Researcher: The target is the Death-on-curing protein from Photorhabdus.

Target sequence: MIFHVSLDEICYIREELVDRYGGLHGVVDTGRVDAVLYRIQALCEYEALTDLFEIASYYLVAIARGHVFADGNKRTALTAALFFLKKNGVIVQRAPELVELTVLAATGDDVRANIAKCFFQNRINNRRL

Starting minibinder: LRRRRRRRDDDEEDEEELEEVARLFRRIFRRLLRENGEEIDEEELELQSRASAEIFLAGRGRW

The two are predicted to dock like this:
């Protein structure tokens, strides 16, 4: 069973990161967040997407590129993807390449597959799970 | 004996900043995991929080 990130969780992540790193606090267009979540969940349900690292990369790209918030899209995108992986039993560490990949995703570059690969390559194997 | 600043002082300041950011991520992830009714493994939470903080600090100036 795949545990997805909710609207409320994404909005909370964004608010905390804007408070810490600065940025415009603005009205959140929850319709755009819902559209992102619906699209990702539809991929899982109707196109049999089950690879956690592919799914996490869709979270990152959709939030970073999608102009979902007035500010903090890159920071929120990365954190939401990492939290998605954590909810599903995966921790990613020592992946500084994610910085440039997130910036590239936000500019519309086609880097989703590179992001998924980076998540996979820097995962921590947890035998207790 | 040299009187130049040592790189070690810079490393200590970087570690303090990493701890500050890690506390932020620990607060975020702990809250979200608790709201999901998750049993919290403190060792994994600390690892996730520090790993997230390291990535974010590497990207300072890019966000």
């Amino acid at each position: 069973m795949i545990f997805h990130v909710s609207l409320d969780e994404i909005c909370y992540i964004r608010e905390e990161l804007v408070d810490r790193y600065g940025g415009l606090h603005g009205v959140v267009d929850t319709g755009r967040v819902d559209a992102v979540l619906y699209r990702i969940q539809a991929l899982c349900e109707y196109e049999a997407l089950t690879d956690l690292f592919e799914i996490a990369s869709y979270y990152l790209v959709a939030i970073a590129r999608g102009h979902v918030f007035a500010d903090g899209n890159k920071r929120t995108a990365l954190t939401a993807a990492l939290f998605f992986l954590k909810k599903n039993g995966v921790i990613v560490q020592r992946a500084p390449e994610l910085v440039e990949l997130t910036v590239l995703a936000a500019t519309g570059d086609d880097v989703r597959a590179n992001i998924a690969k980076c998540f996979f390559q820097n995962r921590i194997n947890n035998r207790r799970l | 004996l040299r009187r130049r600043r040592r790189r070690r002082d810079d490393d200590e300041e970087d570690e303090e900043e990493l701890e500050e950011v890690a506390r932020l991520f620990r607060r975020i992830f702990r809250r979200l995991l608790r709201e999901n009714g998750e049993e919290i493994d403190e060792e994994e939470l600390e690892l996730q929080s520090r790993a997230s903080a390291e990535i974010f600090l590497a990207g300072r100036g890019r966000w």

All structures and binding changes here are computed predictions, not measurements.

The first design is Leu47→Ala, in the binder's second helix, where the leucine rests against target Ile91. Does the swap favour or disfavour complex formation?

Modeller: It is predicted to disfavour it, so the starting design remains the baseline. Alanine hardly reaches Ile91, and probably buries too little of that nonpolar surface.

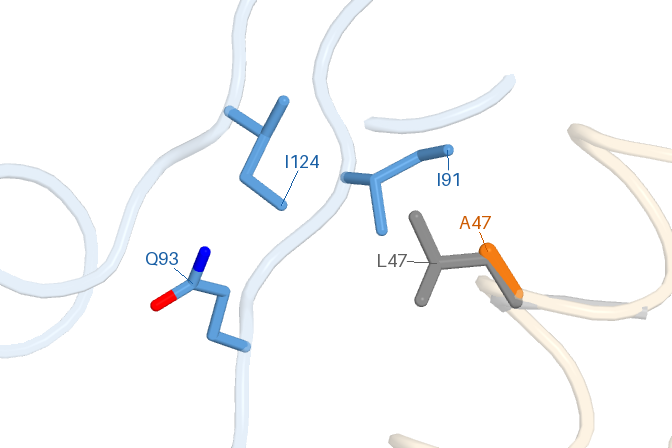
Leu47→Ala beside target Ile91, Gln93 and Ile124, with the old side chain gray, the new one orange and target residues blue. Each close-up shows one of several predicted models, with close polar atoms joined by dashes; the text follows the consensus of the predictions, so the two can differ.

Researcher: Now Leu47→Ala comes with Glu43→Lys, at a second-helix position with no stable target contact. Is this a stronger or weaker binder than the baseline?

Modeller: A weaker one, as modelled. Neither new residue keeps hold of the target, although binder Glu54 meets target Arg94. Losing the leucine may be explanation enough; the lysine's own effect is not isolated.

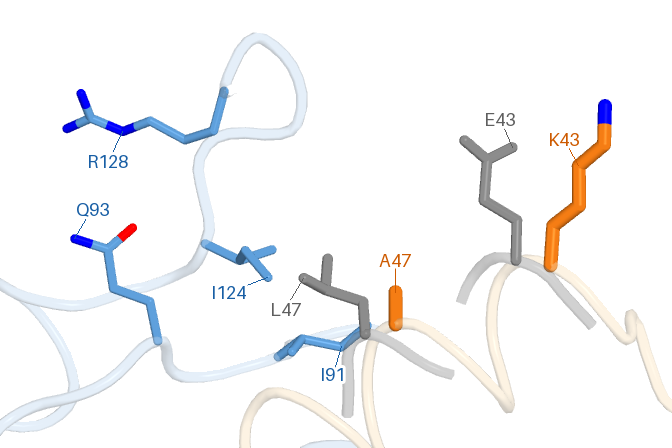
Leu47→Ala and Glu43→Lys, with target Ile91, Gln93, Ile124 and Arg128.

Researcher: Binder Ser52, in the second helix, only grazes target Leu82. Would Ser52→Trp hurt the grip?

Modeller: Yes, predicted binding weakens. Tryptophan settles against Leu82 and hydrogen bonds appear elsewhere, but binder Glu20, Leu47 and Ile55 lose contacts with target Arg20, Ile91 and Leu98, respectively. The bulky ring may shift how both helices sit.

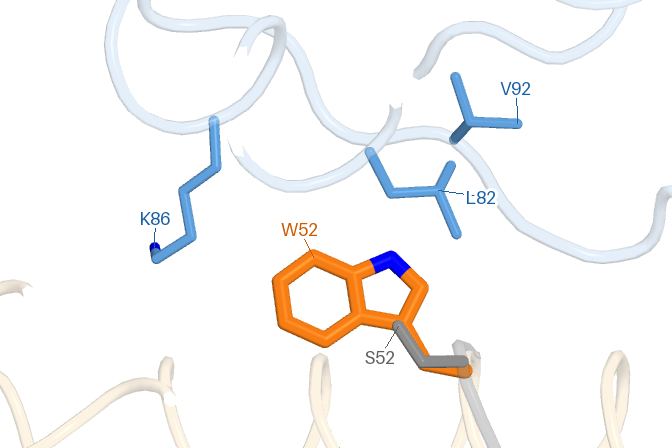
Ser52→Trp near target Leu82, Lys86 and Val92.

Researcher: In the binder's first helix, Phe29 lies against target Thr79 and Phe83. How does Phe29→Leu stack up against the baseline?

Modeller: Behind it in predicted binding. Leucine keeps Phe83 but loses Thr79, suggesting that an aromatic ring spans this patch better.

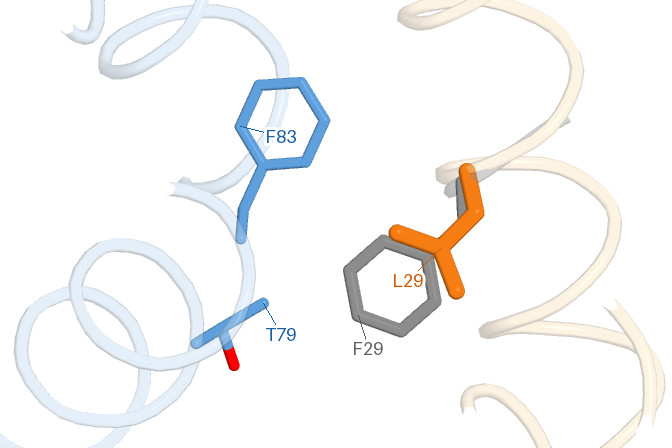
Phe29→Leu beside target Thr79 and Phe83.

Researcher: Its neighbour Ile28 contacts target Tyr12 and Glu16. Would one anticipate poorer binding from Ile28→Phe?

Modeller: Yes, much weaker binding is anticipated. The ring keeps both partners and reaches target Thr79, but binder Phe29 loses Thr79 and binder Phe25 loses target Leu17. It seems to crowd its own neighbours.

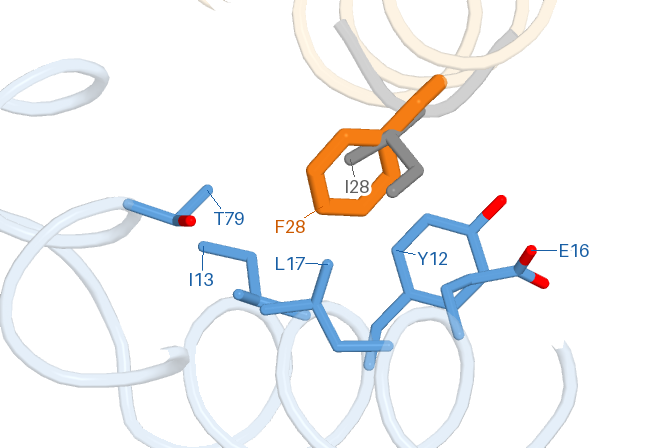
Ile28→Phe among target Tyr12, Ile13, Glu16, Leu17 and Thr79.

Researcher: Binder Leu24, in the first helix, leans on target Arg20, and binder Leu47 on target Ile91. Does Leu24→Val with Leu47→His bring stronger binding?

Modeller: No, computed binding weakens. Valine keeps Arg20 and adds target Tyr21, while histidine leaves Ile91 and only brushes target Gln93. That loss could be the cost, as with alanine, but the two swaps are not separated.

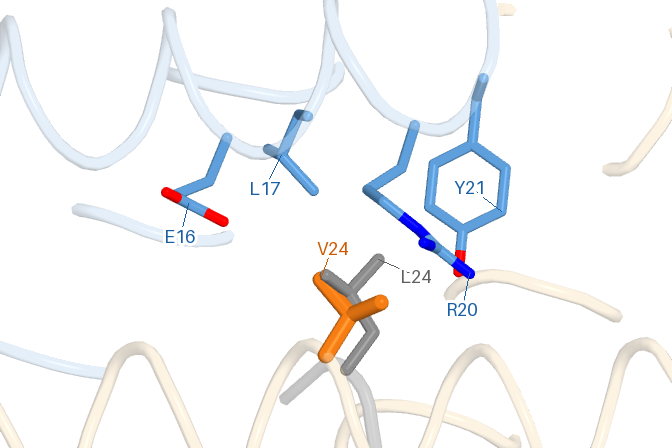
Leu24→Val with target Glu16, Leu17, Arg20 and Tyr21.

Researcher: Next is Phe29→Tyr with Ala51→Ser. The phenylalanine covers target Thr79 and Phe83; the alanine, in the second helix, meets target Gln93. Is complex formation favoured or disfavoured?

Modeller: Favoured in the prediction, and both swaps enter the baseline. Tyrosine keeps the ring's contacts, serine lightly touches target Val92 and Gln93, and binder Gln48 gains a hydrogen bond to the backbone of target Leu82. That bond may help, though neither swap can be credited alone.

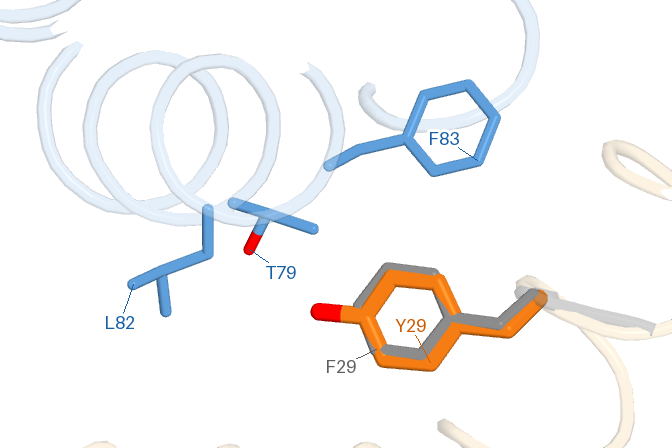
Phe29→Tyr beside target Thr79, Leu82 and Phe83.

Researcher: Trp63, ending the binder's tail loop, touches target Lys74, Arg75, Leu78, Val99 and Thr102. Does Trp63→Leu make a stronger binder or a weaker one?

Modeller: A stronger one, by prediction, so Leu63 is carried forward. It keeps Val99 and Thr102, and its backbone hydrogen-bonds to Arg75. The smaller side chain may let the tail seat better, outweighing the contacts it gives up.

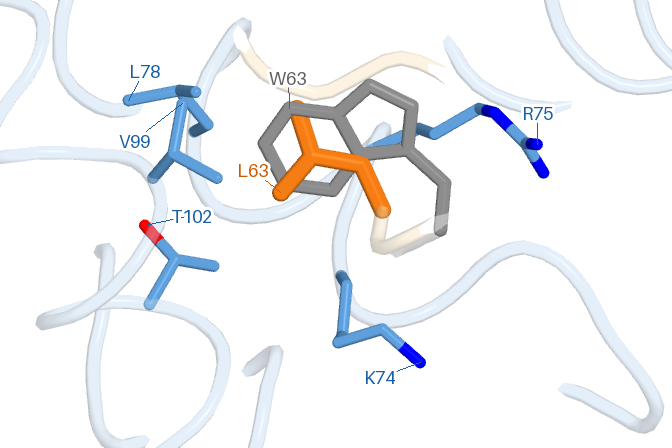
Trp63→Leu among target Lys74, Arg75, Leu78, Val99 and Thr102.

Researcher: Binder Leu47 now contacts target Ile91 and Ile124. Would Leu47→Phe loosen the binder's hold?

Modeller: Yes, it is expected to. The ring adds target Gln93 and Leu129, but binder Gln48 loses its bond to the target backbone, and binder Tyr29 and Ile55 lose target Thr79 and Ala95, respectively. Making room for it apparently disturbs more useful contacts.

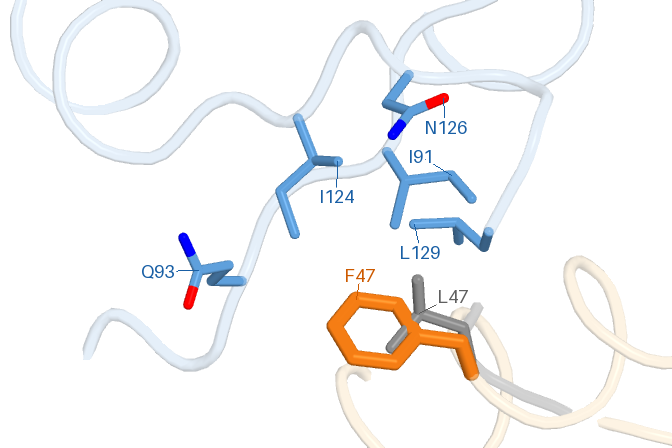
Leu47→Phe with target Ile91, Gln93, Ile124, Asn126 and Leu129.

Researcher: Further along that helix, binder Ile55 sits against target Ala95 and Leu98. How does Ile55→Leu compare with the baseline?

Modeller: Roughly level in modelled binding, so isoleucine stays. Leucine reaches target Leu78, Pro96, Leu98 and Val99, while binder Leu63 loses its hydrogen bond to target Arg75. Gains and losses may cancel.

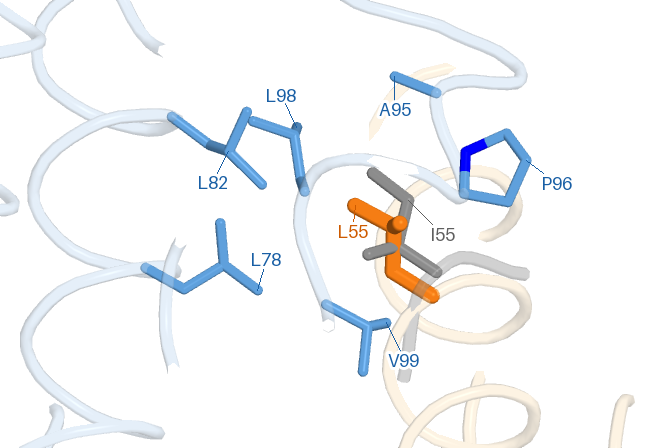
Ile55→Leu near target Leu78, Ala95, Pro96, Leu98 and Val99.

Researcher: Would one expect weaker binding from Ile55→Thr, which puts a polar group in the same spot?

Modeller: No, comparable binding is expected, and the baseline is unchanged. Threonine hydrogen-bonds to the backbone of target Ala95, and packing is gained and lost elsewhere. The position seems to accept either kind of contact.

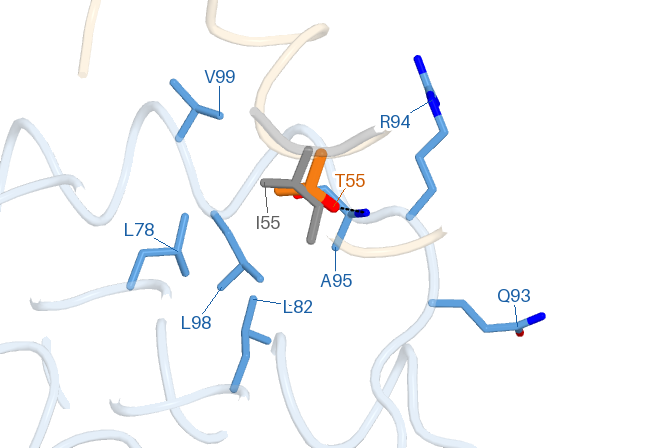
Ile55→Thr near target Arg94, Ala95, Leu98 and Val99.

Researcher: Binder Leu32, in the first helix, nestles among target Glu9, Tyr12, Ile13 and Phe83. Does Leu32→Tyr strengthen binding?

Modeller: No, predicted binding falls sharply. Tyrosine keeps only Phe83 of those and picks up target Lys87, while binder Leu33 loses Phe83. The long, polar-tipped ring probably cannot fit the leucine's niche.

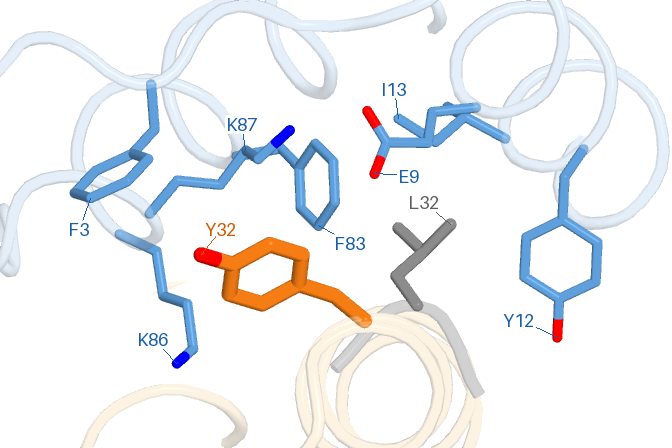
Leu32→Tyr with target Glu9, Tyr12, Ile13, Phe83 and Lys87.

Researcher: Binder Gln48, in the second helix, bonds to the backbone of target Leu82 and lies along target Lys86. Does Gln48→Asp favour or disfavour the complex?

Modeller: It strongly disfavours it in the model. Aspartate forms a salt bridge with Lys86, but binder Glu44 loses its own, and the backbone bond disappears. Aspartate is shorter and lacks glutamine's amide donor, so it likely sacrifices that bond merely to relocate a salt bridge.

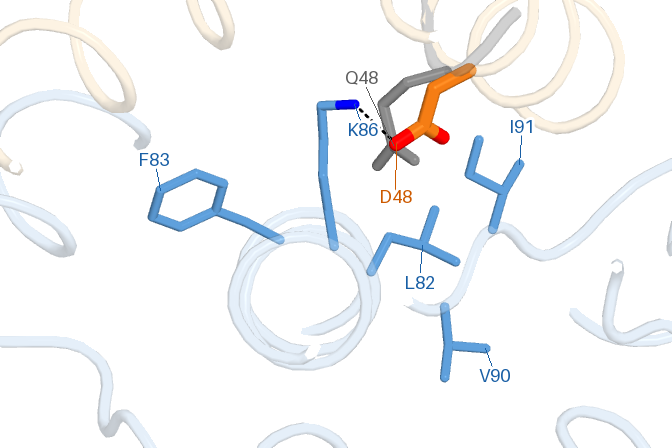
Gln48→Asp beside target Leu82, Lys86 and Ile91.

Researcher: Binder Val21, in the first helix, skims target Arg20 and Tyr21. Which better describes Val21→Leu, stronger or weaker?

Modeller: Stronger, as computed, and it joins the baseline. Leucine still only skims those residues, so local contacts do not explain the gain. Further off, binder Ser51 gains a hydrogen bond to the backbone of target Val92.

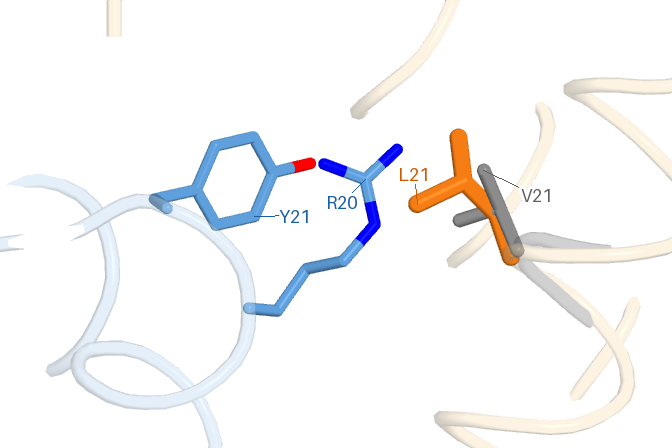
Val21→Leu beside target Arg20 and Tyr21.

Researcher: Back to binder Ile28, against target Tyr12 and Glu16. Would Ile28→Lys hurt the grip?

Modeller: Yes, predicted binding is far weaker. No reliable bound arrangement emerges, so new contacts cannot be described. Partly burying a charge may cost more than nearby Glu16 could repay.

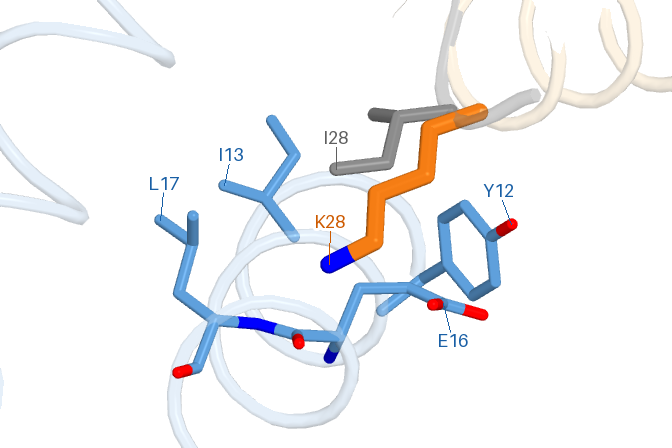
Ile28→Lys laid onto the baseline's pose, with target Tyr12, Ile13, Glu16 and Leu17.

Researcher: Ile28→Ala trims that same side chain, together with Phe56→Leu in the second helix, where the ring contacts target Tyr21, Arg75 and Leu78. How does this design stack up?

Modeller: Far behind the baseline in predicted binding, with its placement too uncertain to read contacts from. Shrinking a hydrophobic residue on each helix plausibly removes too much support, though the blame cannot be divided.

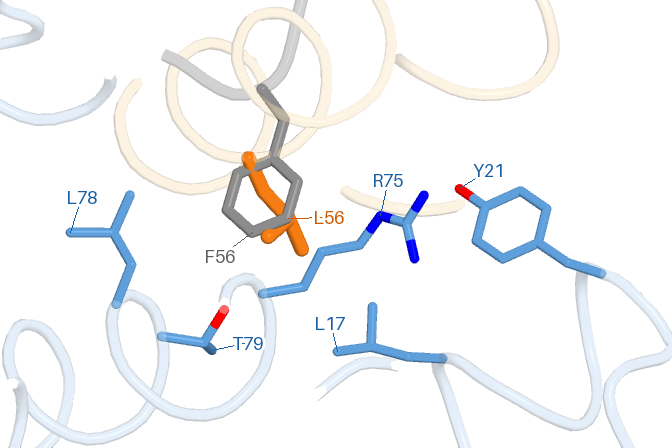
Phe56→Leu with target Leu17, Tyr21, Arg75, Leu78 and Thr79.

Researcher: Leu32→Phe replaces the leucine among target Glu9, Tyr12, Ile13 and Phe83 with a wholly nonpolar ring. Would one anticipate weaker binding?

Modeller: Yes, far weaker binding is anticipated. The ring loses Ile13, binder Leu33 loses Phe83, and binder Asn36 loses its hydrogen bond to Glu9. Since tyrosine also fares badly, ring size and shape look like the problem.

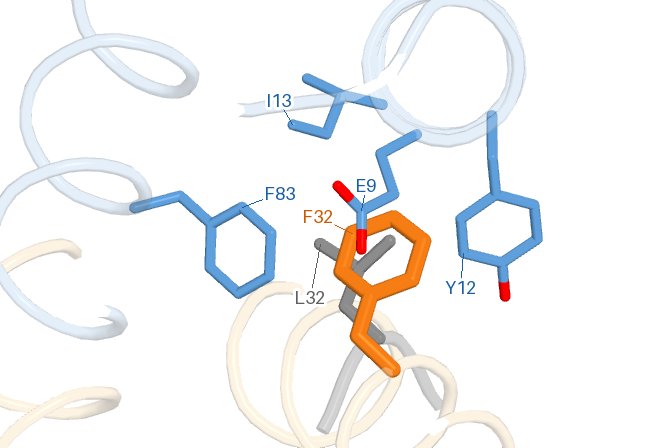
Leu32→Phe among target Glu9, Tyr12, Ile13 and Phe83.

Researcher: Asn36→Ala removes the first-helix amide that bonds to target Glu9. Does it bring stronger binding?

Modeller: No, modelled binding about matches the baseline, which keeps asparagine. Alanine scarcely touches Glu9. The hydrogen bond seems worth little, perhaps because water can replace it.

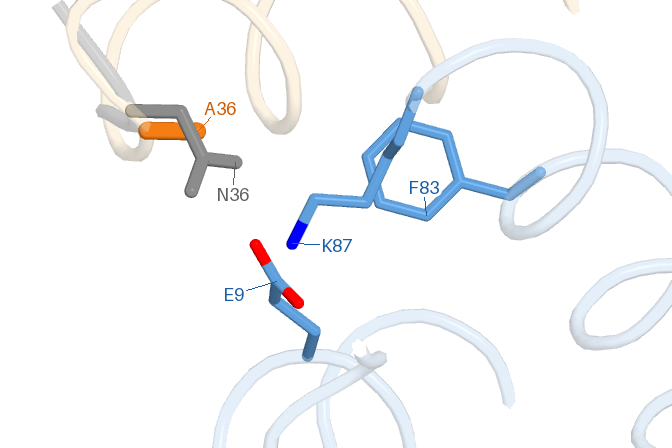
Asn36→Ala near target Glu9, Phe83 and Lys87.

Researcher: Phe56→Val replaces the ring against target Tyr21, Arg75 and Leu78. Is complex formation favoured or disfavoured?

Modeller: Disfavoured, by prediction. Valine retains only Tyr21, and binder Leu63 loses Leu78, although binder Ile55 picks it up. Valine is probably too short to span the patch.

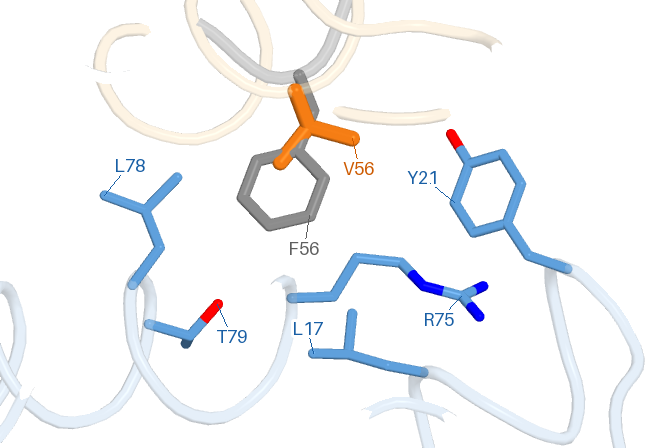
Phe56→Val with target Leu17, Tyr21, Arg75, Leu78 and Thr79.

Researcher: Which design is best overall?

Modeller: The one carrying Val21→Leu, Phe29→Tyr, Ala51→Ser and Trp63→Leu. It is predicted to bind far better than the start, with a confidently modelled interface.

Final sequence: LRRRRRRRDDDEEDEEELEELARLFRRIYRRLLRENGEEIDEEELELQSRSSAEIFLAGRGRL

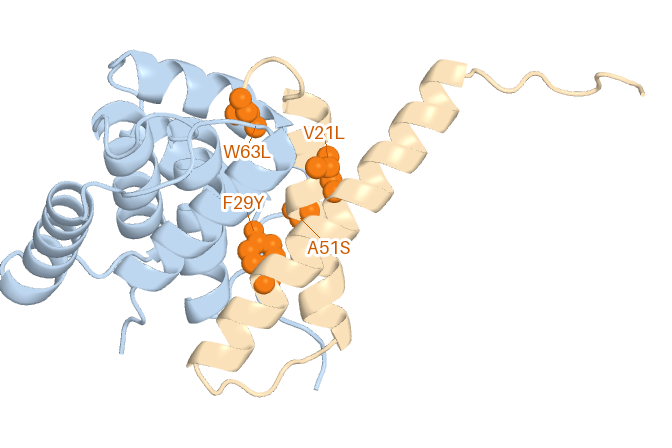
The whole final complex, with the target pale blue, the binder pale orange and side chains that differ from the start as orange spheres.

Researcher: What does this target want from a binder?

Modeller: The predictions favour closely fitted hydrophobic side chains. On the binder's first helix, that means Ile28 and Leu32 against the surface around target Tyr12, and an aromatic ring at 29 across target Thr79 and Phe83. On the second, they favour Phe56 across target Tyr21, Arg75 and Leu78, and leucine at 47. Leucine is also preferred to valine at binder position 21 and to tryptophan at 63.

Among polar contacts, they favour binder Gln48 bonding to the target backbone. The best design also has a bond from binder Ser51 to that backbone, and salt bridges to target Glu16, Arg20 and Lys86, though their separate worth is untested. Binder positions 36 and 55 tolerate the swaps tried.

The predictions argue against aromatic rings at binder positions 28, 32, 47 and 52, lysine at 28, aspartate at 48, and smaller side chains at 29, 47 and 56. Added bulk here tends to cost contacts elsewhere, even when it makes new ones.